# A nanobody against Gemmobacter dihydrodipicolinate reductase

The starting design is a 118-residue nanobody that sits across a strand and an adjoining glycine-rich loop of dihydrodipicolinate reductase from Gemmobacter. The target sequence may represent just one domain of the protein.

Target: MRIVRHATRPALTALVALLPGAAWAEDRPALSAEAFEALTEGRIMDHFEAGGRYGAEEYLPGRRVIWQDAEGCMTGRWFEAGGLICFVYDGQEGSWCWTYHPDAEGLTARLDGDPAARPILLRPSALPLSCPQESPLS

Starting binder: QVQLQESGGGLVQAGGSLRLSCAASGYISSILMMGWYRQAPGKEREFVAAIFNSGSTNYADSVKGRFTISRDNAKNTVYLQMNSLKPEDTAVYYCAAVDVDDDGPYYWGQGTQVTVSS

Here is the predicted structure of the unmutated complex.
Amino acid sequence: MRIVRHATRPALTALVALLPGAAWAEDRPALSAEAFEALTEGRIMDHFEAGGRYGAEEYLPGRRVIWQDAEGCMTGRWFEAGGLICFVYDGQEGSWCWTYHPDAEGLTARLDGDPAARPILLRPSALPLSCPQESPLS
Amino acid sequence: QVQLQESGGGLVQAGGSLRLSCAASGYISSILMMGWYRQAPGKEREFVAAIFNSGSTNYADSVKGRFTISRDNAKNTVYLQMNSLKPEDTAVYYCAAVDVDDDGPYYWGQGTQVTVSS
């Protein structure tokens, strides 16, 4: 019997087929700094974790960035170090280093280039950042 | 200023091994990363391996499983163990370092030649 299983059921078959690009069982090769720059400069990329969108980053000429999240906006820069793409932000200590991998809809980021790290998904945004009041930095 | 001194290069037959060393001196308290890049004749400099202040390591795909980077913090020295060497590994190998407080330049060593003969 087991007919109950069919109930949840055939309607989900198409949705399952639309679930995450199963063709991406493994990450594509990481982007070089030059390729990352070419893909991101002049764009805003929404950042998603398992819980949904948590921020966005605008990529400016000269490897400058503006990060926006629930706490507001920060200016910063990125640079290549040891095969990773590293970000530092004004007024903050430390750095965050990533690999970036093309996927079907944008980029997958891995902290420290660890293939087991929780994926962060970057997706193009058509909307400008919503930074509260122009800061002295702008 | 950070100064980097490489050693350990040379001529080796395919399938052989070499160990490169890079000692750092000068103002080193905020180094984010030390690592190795290489440049073959007529090619652009390419990443080989890196070790970060966190202890995390990263390798180019072409050397994974053959090369191992390690660090001796007491000596501010990184090592590159290169096993199963191939003729395509022939290059000048450069030690590199990046400061965590500076989004600016790499510090580079002078380079050491590695030649792998068939």
């Amino acid at each position: 019997m087991r007919i109950v299983r069919h109930a949840t059921r055939p309607a989900l078959t198409a949705l399952v087929a639309l679930l995450p690009g199963a063709a991406w069982a493994e990450d594509r090769p990481a982007l070089s700094a030059e390729a990352f720059e070419a893909l991101t400069e002049g764009r805003i990329m929404d950042h998603f974790e398992a819980g949904g969108r948590y921020g966005a980053e605008e990529y400016l000429p000269g490897r400058r960035v503006i990060w926006q999240d629930a706490e507001g906006c920060m200016t910063g820069r990125w640079f290549e170090a040891g095969g990773l793409i590293c970000f530092v932000y004004d007024g903050q200590e430390g750095s965050w280093c990533w690999t970036y991998h093309p996927d079907a809809e944008g980029l997958t980021a891995r902290l420290d280039g660890d293939p087991a790290a929780r994926p962060i998904l970057l997706r193009p945004s058509a909307l400008p950042l919503s930074c509260p009041q122009e800061s002295p930095l702008s | 200023q950070v100064q980097l001194q490489e050693s350990g290069g040379g001529l080796v037959q395919a399938g052989g091994s070499l160990r490169l060393s890079c000692a750092a001196s000068g103002y080193i308290s905020s180094i984010l990363m030390m690592g190795w890049y290489r440049q073959a004749p007529g090619k652009e400099r390419e990443f080989v391996a890196a070790i970060f202040n966190s202890g995390s390591t990263n390798y180019a795909d072409s050397v994974k499983g053959r090369f191992t980077i390690s660090r001796d913090n007491a000596k501010n020295t990184v090592y590159l163990q290169m096993n199963s060497l191939k003729p395509e590994d022939t290059a000048v190998y450069y030690c590199a370092a990046v400061d965590v407080d500076d989004d600016g330049p790499y510090y580079w060593g002078q380079g050491t030649q590695v030649t792998v003969s068939s």

All structures here are computed, and every statement about binding is inferred from them rather than measured. Residues are numbered sequentially along each chain, not by an antibody convention.

The binder gathers around target residues Phe79 to Leu84. From CDR1, Leu32 rests on Phe79, and Met33 on Ala81 and Gly82. From CDR2, Phe52 covers Ala81, Gly82 and Leu84, Ala50 touches Gly82, and Asn58 hydrogen-bonds to the Gly82 backbone. In CDR3, Val98 lies against Phe79 and Ala81, while Asp103 forms a salt bridge with Arg77. Binder Tyr106 and the framework's Tyr37 both hydrogen-bond to Glu80 and the Gly82 backbone, and framework Phe47 leans on Gly82 and Gly83.

Each variant makes substitutions in the binder and is compared with the working design, the best one found up to that point.

## CDR2 and CDR3 around the Gly82 loop

Phe52→Ser + Tyr106→Phe is far inferior to the starting design by the score. The complex can no longer be modelled with confidence, so the new contacts are unknown. Serine gives up the ring that covers target Ala81, Gly82 and Leu84, while phenylalanine lacks the hydroxyl that lets Tyr106 hydrogen-bond through its side chain near Glu80. Either loss could matter, and the pair does not separate them.

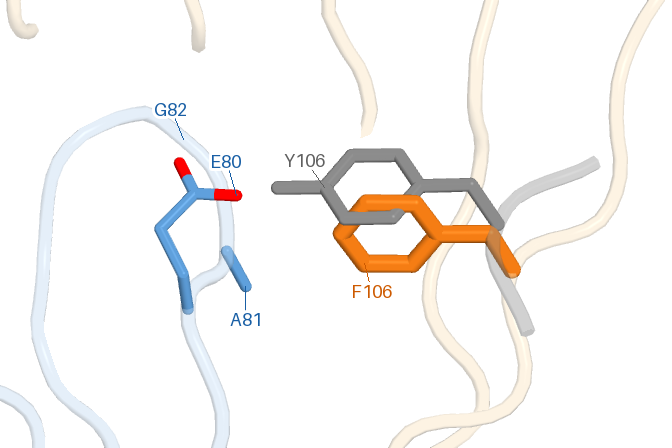
Binder Tyr106→Phe beside target Glu80, Ala81 and Gly82, with the old side chain in gray, the new one in orange and the target residues in blue. Throughout, dashed lines are the polar contacts of just the one model drawn; some don't hold up in repeat predictions, and the text doesn't count them.

With Ser56→Asp + Val100→Ile, predicted affinity decreases sharply, and no reliable pose emerges. Binder Ser56 only grazes target Asp112, but an aspartate there would bring two negative charges together. Val100, in CDR3, has no persistent contact with the target at this stage. Repulsion is a plausible explanation, though neither substitution can be blamed on this evidence.

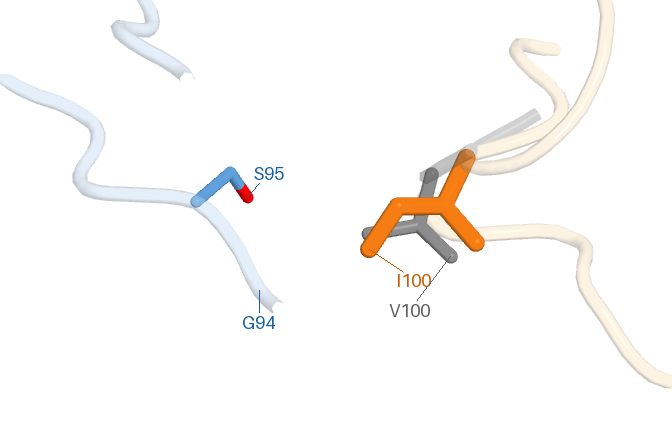
Binder Val100→Ile near target Gly94 and Ser95, with the variant superimposed on the earlier design's pose.

Phe52→Asn on its own is predicted to be strongly deleterious. The binder has no dependable placement once this CDR2 ring is replaced by a small polar amide. Target Ala81, Gly82 and Leu84 offer a largely nonpolar surface, which probably needs a broad hydrophobic side chain to cover it.

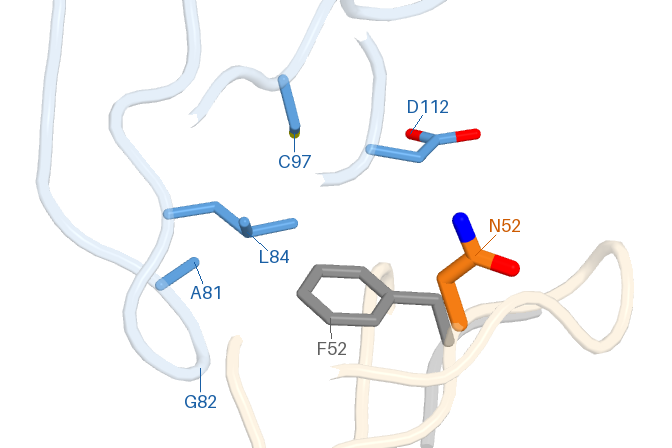
Binder Phe52→Asn with target Ala81, Gly82, Leu84, Cys97 and Asp112.

For Ala50→Thr, the predicted effect is large and negative. The methyl group of binder Ala50 sits directly against target Gly82, and with threonine the docking becomes uncertain. Glycine allows a partner to come very close to the backbone, so there may be no room for a branched side chain.

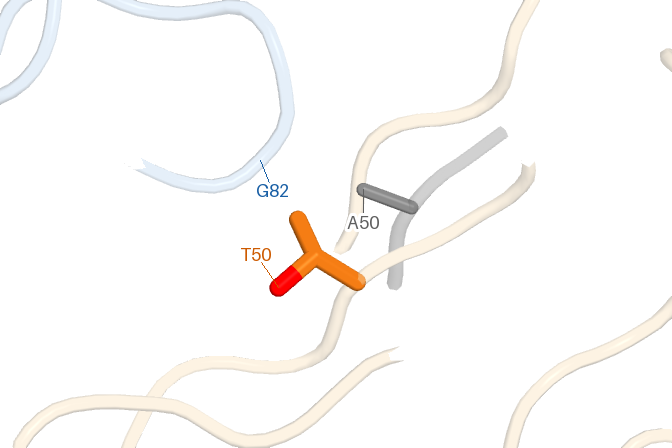
Binder Ala50→Thr next to target Gly82.

## The binder face along Phe79 and Ala81

Asp99→Ser is far superior by the score and becomes the working design. Neither aspartate nor serine at this CDR3 position makes a lasting contact with the target, although binder Leu32 now reaches target Cys97. The benefit seems indirect. Removing a charge from an acidic CDR3 may let the loops settle differently, but the contacts do not establish a cause.

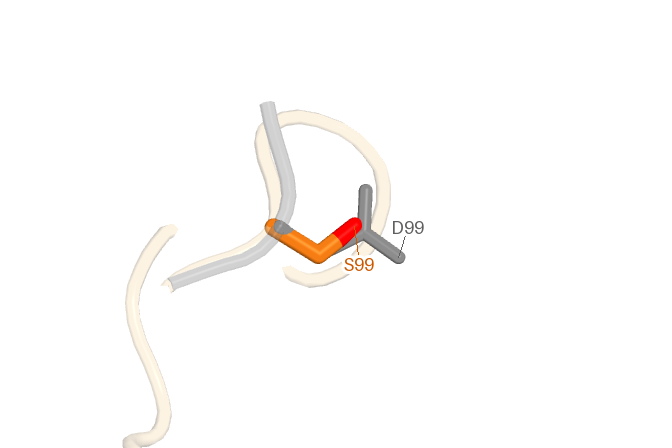
Binder Asp99→Ser, with no target residue near enough to be drawn.

Predicted affinity decreases steeply with Met33→Gln + Asn58→Ser, and the pose becomes unreliable. Glutamine puts a polar group where binder Met33 lies on target Ala81 and Gly82. Serine may be too short to reproduce the hydrogen bond from Asn58 to the Gly82 backbone. Both changes affect the same small patch, and their shares of the loss are unknown.

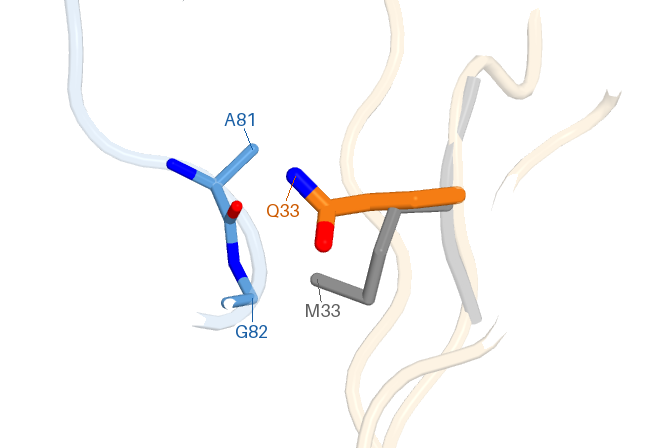
Binder Met33→Gln by target Ala81 and Gly82, with the variant superimposed on the earlier design's pose.

Gly104→Leu is inferior by the score. In CDR3, the glycine just brushes target Phe79, whereas leucine packs against it, and binder Tyr37 picks up hydrogen bonds to Glu80 and the Gly82 backbone. However, binder Leu32 comes away from Cys86 and Cys97. The added bulk may shift the binder, or the loop may need glycine's flexibility. A new hydrophobic contact does not guarantee a better interface.

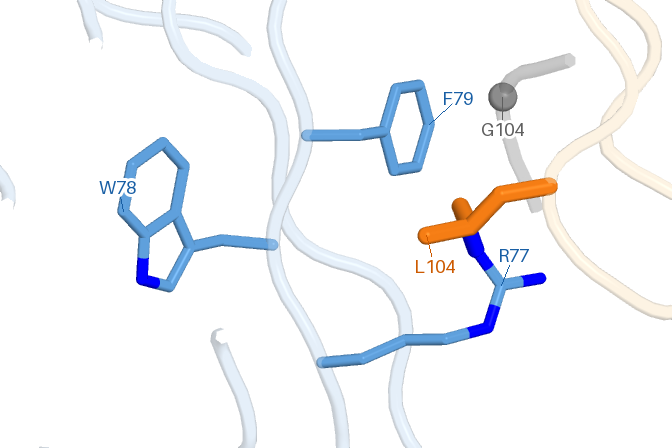
Binder Gly104→Leu beside target Arg77, Trp78 and Phe79.

## The aromatic contacts and their neighbours

Phe52→Asp has a strongly negative predicted effect. In the working design, the ring contacts target Cys97 as well as Ala81, Gly82 and Leu84, and without it no convincing complex is found. As with asparagine, the likely problem is lost nonpolar cover, perhaps compounded here by burying a charge.

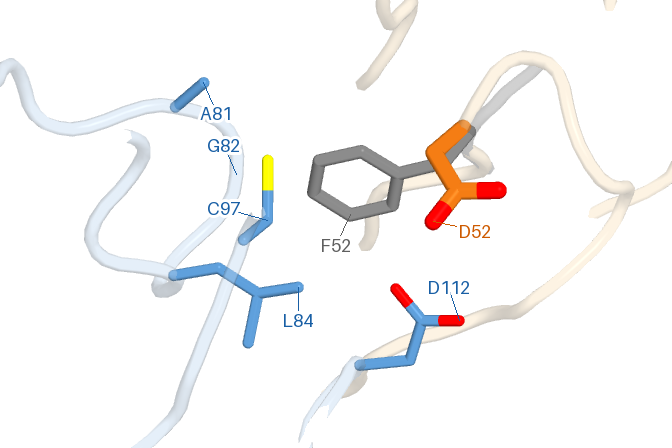
Binder Phe52→Asp among target Ala81, Gly82, Leu84, Cys97 and Asp112, with the variant superimposed on the earlier design's pose.

Tyr106→Leu is predicted to be highly deleterious. The CDR3 tyrosine lies against target Glu80 and hydrogen-bonds to both it and the Gly82 backbone, whereas leucine keeps no consistent contact. Binder Tyr37 gains hydrogen bonds to the same partners, apparently without compensating, and Leu32 loses Cys97. This position seems to need tyrosine's combination of reach, flat surface and hydroxyl.

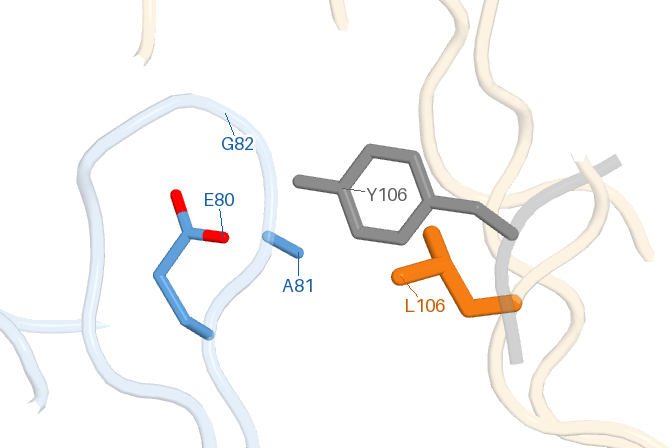
Binder Tyr106→Leu with target Glu80, Ala81 and Gly82.

Asn53→Trp comes out much inferior by the score. This CDR2 asparagine has no stable partner on the target, and tryptophan only skims Met1 and Arg2 at the target's N terminus. The large ring finds little to bury itself against, but the contacts do not explain so large a loss.

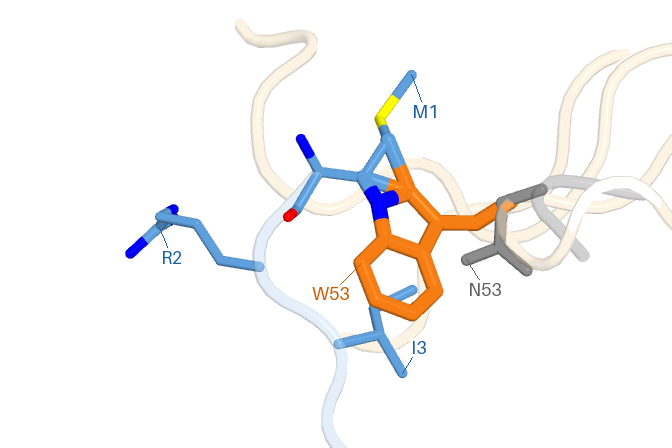
Binder Asn53→Trp near target Met1, Arg2 and Ile3.

With Ala50→Asn, predicted affinity decreases greatly. The close approach to target Gly82 gives way to an ill-defined pose, as it does with threonine. Both replacements are larger and more polar than alanine, which suggests a tight space suited to a small nonpolar group.

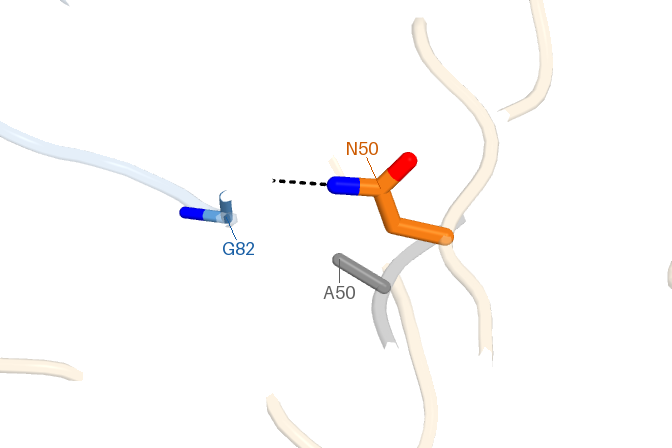
Binder Ala50→Asn against target Gly82.

The predicted effect of Asp103→Phe + Tyr106→Glu is heavily negative. Phenylalanine can lie against target Arg77 but cannot keep the salt bridge. Glutamate at 106 replaces the tyrosine's hydrogen bonds with a negative charge close to target Glu80. The binder gains hydrogen bonds from Tyr37 and a contact from Phe47 to Gly83, yet these appear insufficient. Losing Tyr106 is already costly alone, so the contribution of position 103 remains uncertain.

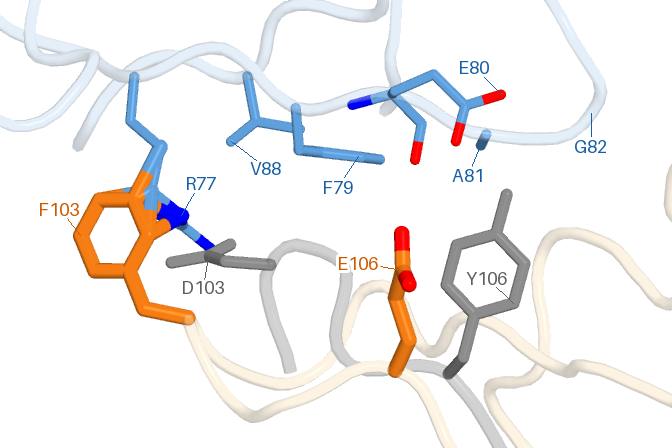
Binder Asp103→Phe + Tyr106→Glu with target Arg77, Phe79, Glu80, Ala81, Gly82 and Val88.

Leu32→Tyr is predicted to be severely deleterious. The CDR1 leucine fits against target Phe79, Cys86 and Cys97, and the tyrosine variant cannot be placed with any certainty. A long, rigid ring with a polar tip is probably too much for this hydrophobic spot.

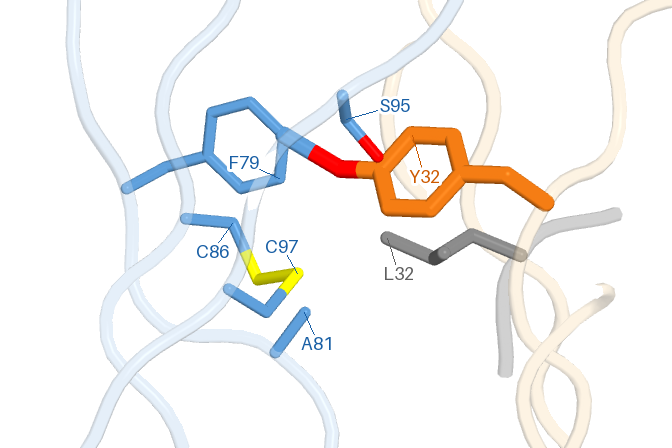
Binder Leu32→Tyr beside target Phe79, Ala81, Cys86, Ser95 and Cys97.

## Across the site from Leu84 to Arg77

Asn58→Arg increases predicted affinity and is carried into the working design. Arginine keeps the hydrogen bond from CDR2 to the target Gly82 backbone, and its long side chain also lies along Gly83 and Leu84. Elsewhere, binder Val100 gains a backbone hydrogen bond to Arg77 and a contact with Val88, while Met33 and Ala50 ease away from Gly82. The gain may come from both the added packing and this reseating.

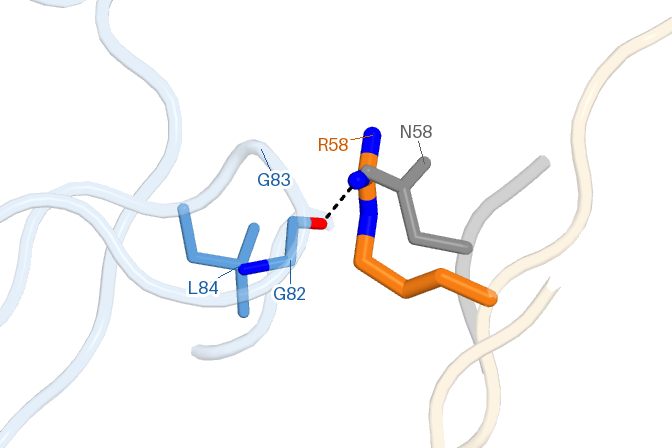
Binder Asn58→Arg along target Gly82, Gly83 and Leu84.

Leu32→Val + Pro105→Glu is predicted to be beneficial, and both substitutions join the working design. The shorter valine keeps target Phe79 but gives up Cys86 and Cys97. Position 105, in CDR3, has no sustained target contact as either proline or glutamate. Binder Val100 now also rests on Phe79, while Asp103 packs less closely on Arg77 but retains its salt bridge. A small rearrangement around Phe79 could be responsible, though neither substitution can take the credit alone.

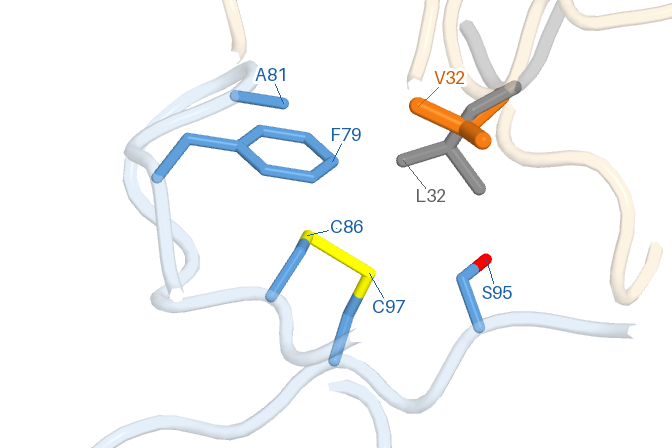
Binder Leu32→Val with target Phe79, Ala81, Cys86, Ser95 and Cys97.

Val100→Ile is predicted to be essentially neutral, and the working design keeps valine. Isoleucine preserves the backbone hydrogen bond to target Arg77 and the contact with Val88, though not the one with Phe79. Its tolerance here points toward Ser56→Asp as the problem in the earlier pair, with the caveat that the surrounding design has since changed.

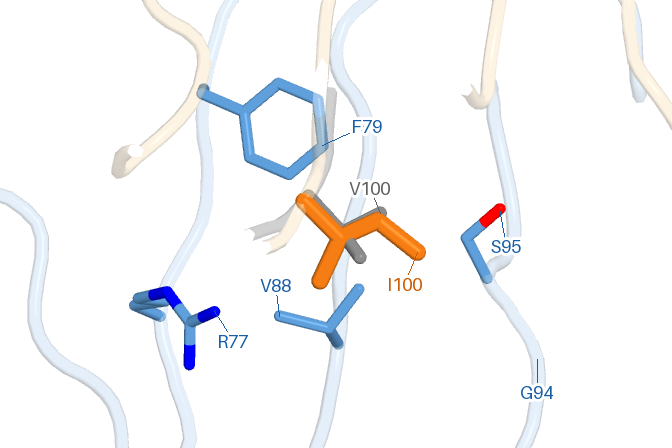
Binder Val100→Ile near target Arg77, Phe79, Val88, Gly94 and Ser95.

Phe52→Ser + Asp103→Lys leads to a large decrease in predicted affinity, with no trustworthy pose. Serine again removes the ring from the target patch around Ala81 and Leu84, and lysine puts a positive charge where the salt bridge to Arg77 was. The other results at position 52 suggest that losing the ring could suffice, so the cost of the charge reversal is unresolved.

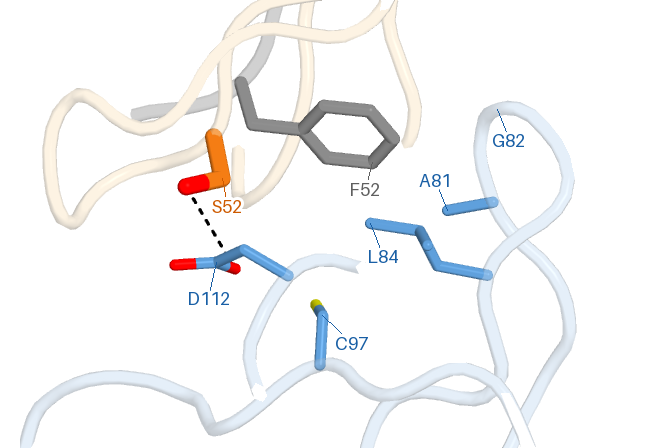
Binder Phe52→Ser with target Ala81, Gly82, Leu84, Cys97 and Asp112.

## The interface as a whole

The best design carries Leu32→Val + Asn58→Arg + Asp99→Ser + Pro105→Glu. It is far superior to the start by the score, and its interface is modelled with confidence.

Final binder: QVQLQESGGGLVQAGGSLRLSCAASGYISSIVMMGWYRQAPGKEREFVAAIFNSGSTRYADSVKGRFTISRDNAKNTVYLQMNSLKPEDTAVYYCAAVSVDDDGEYYWGQGTQVTVSS

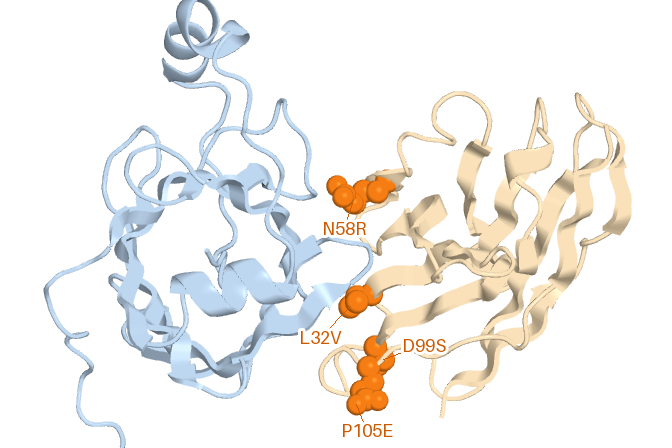
The final complex, with the target in pale blue, the binder in pale orange and the side chains that differ from the start as orange spheres.

The predictions favor a binder that fits closely around the target's Gly82 loop. Binder Phe52 supplies a broad hydrophobic ring over Ala81, Gly82, Leu84 and Cys97, and Tyr106 supplies packing and hydrogen bonding toward Glu80 and the Gly82 backbone. Position 58 does best as arginine, which combines a hydrogen bond to that backbone with packing on Leu84. Position 50 is best left as alanine.

Along the target strand, the models favor modest aliphatic side chains: binder Val32, Val98 and Val100 on Phe79, and Met33 on Ala81. Binder Asp103 pairs with Arg77 and Ser56 hydrogen-bonds to Asp112, although neither position is tested alone. Away from direct contact, serine is strongly preferred to aspartate at 99.

The predictions argue against small polar residues at binder position 52, loss of the tyrosine at 106, and added bulk at 32, 50, 53 or 104. More tentatively, they disfavor placing like charges opposite target Arg77, Glu80 or Asp112.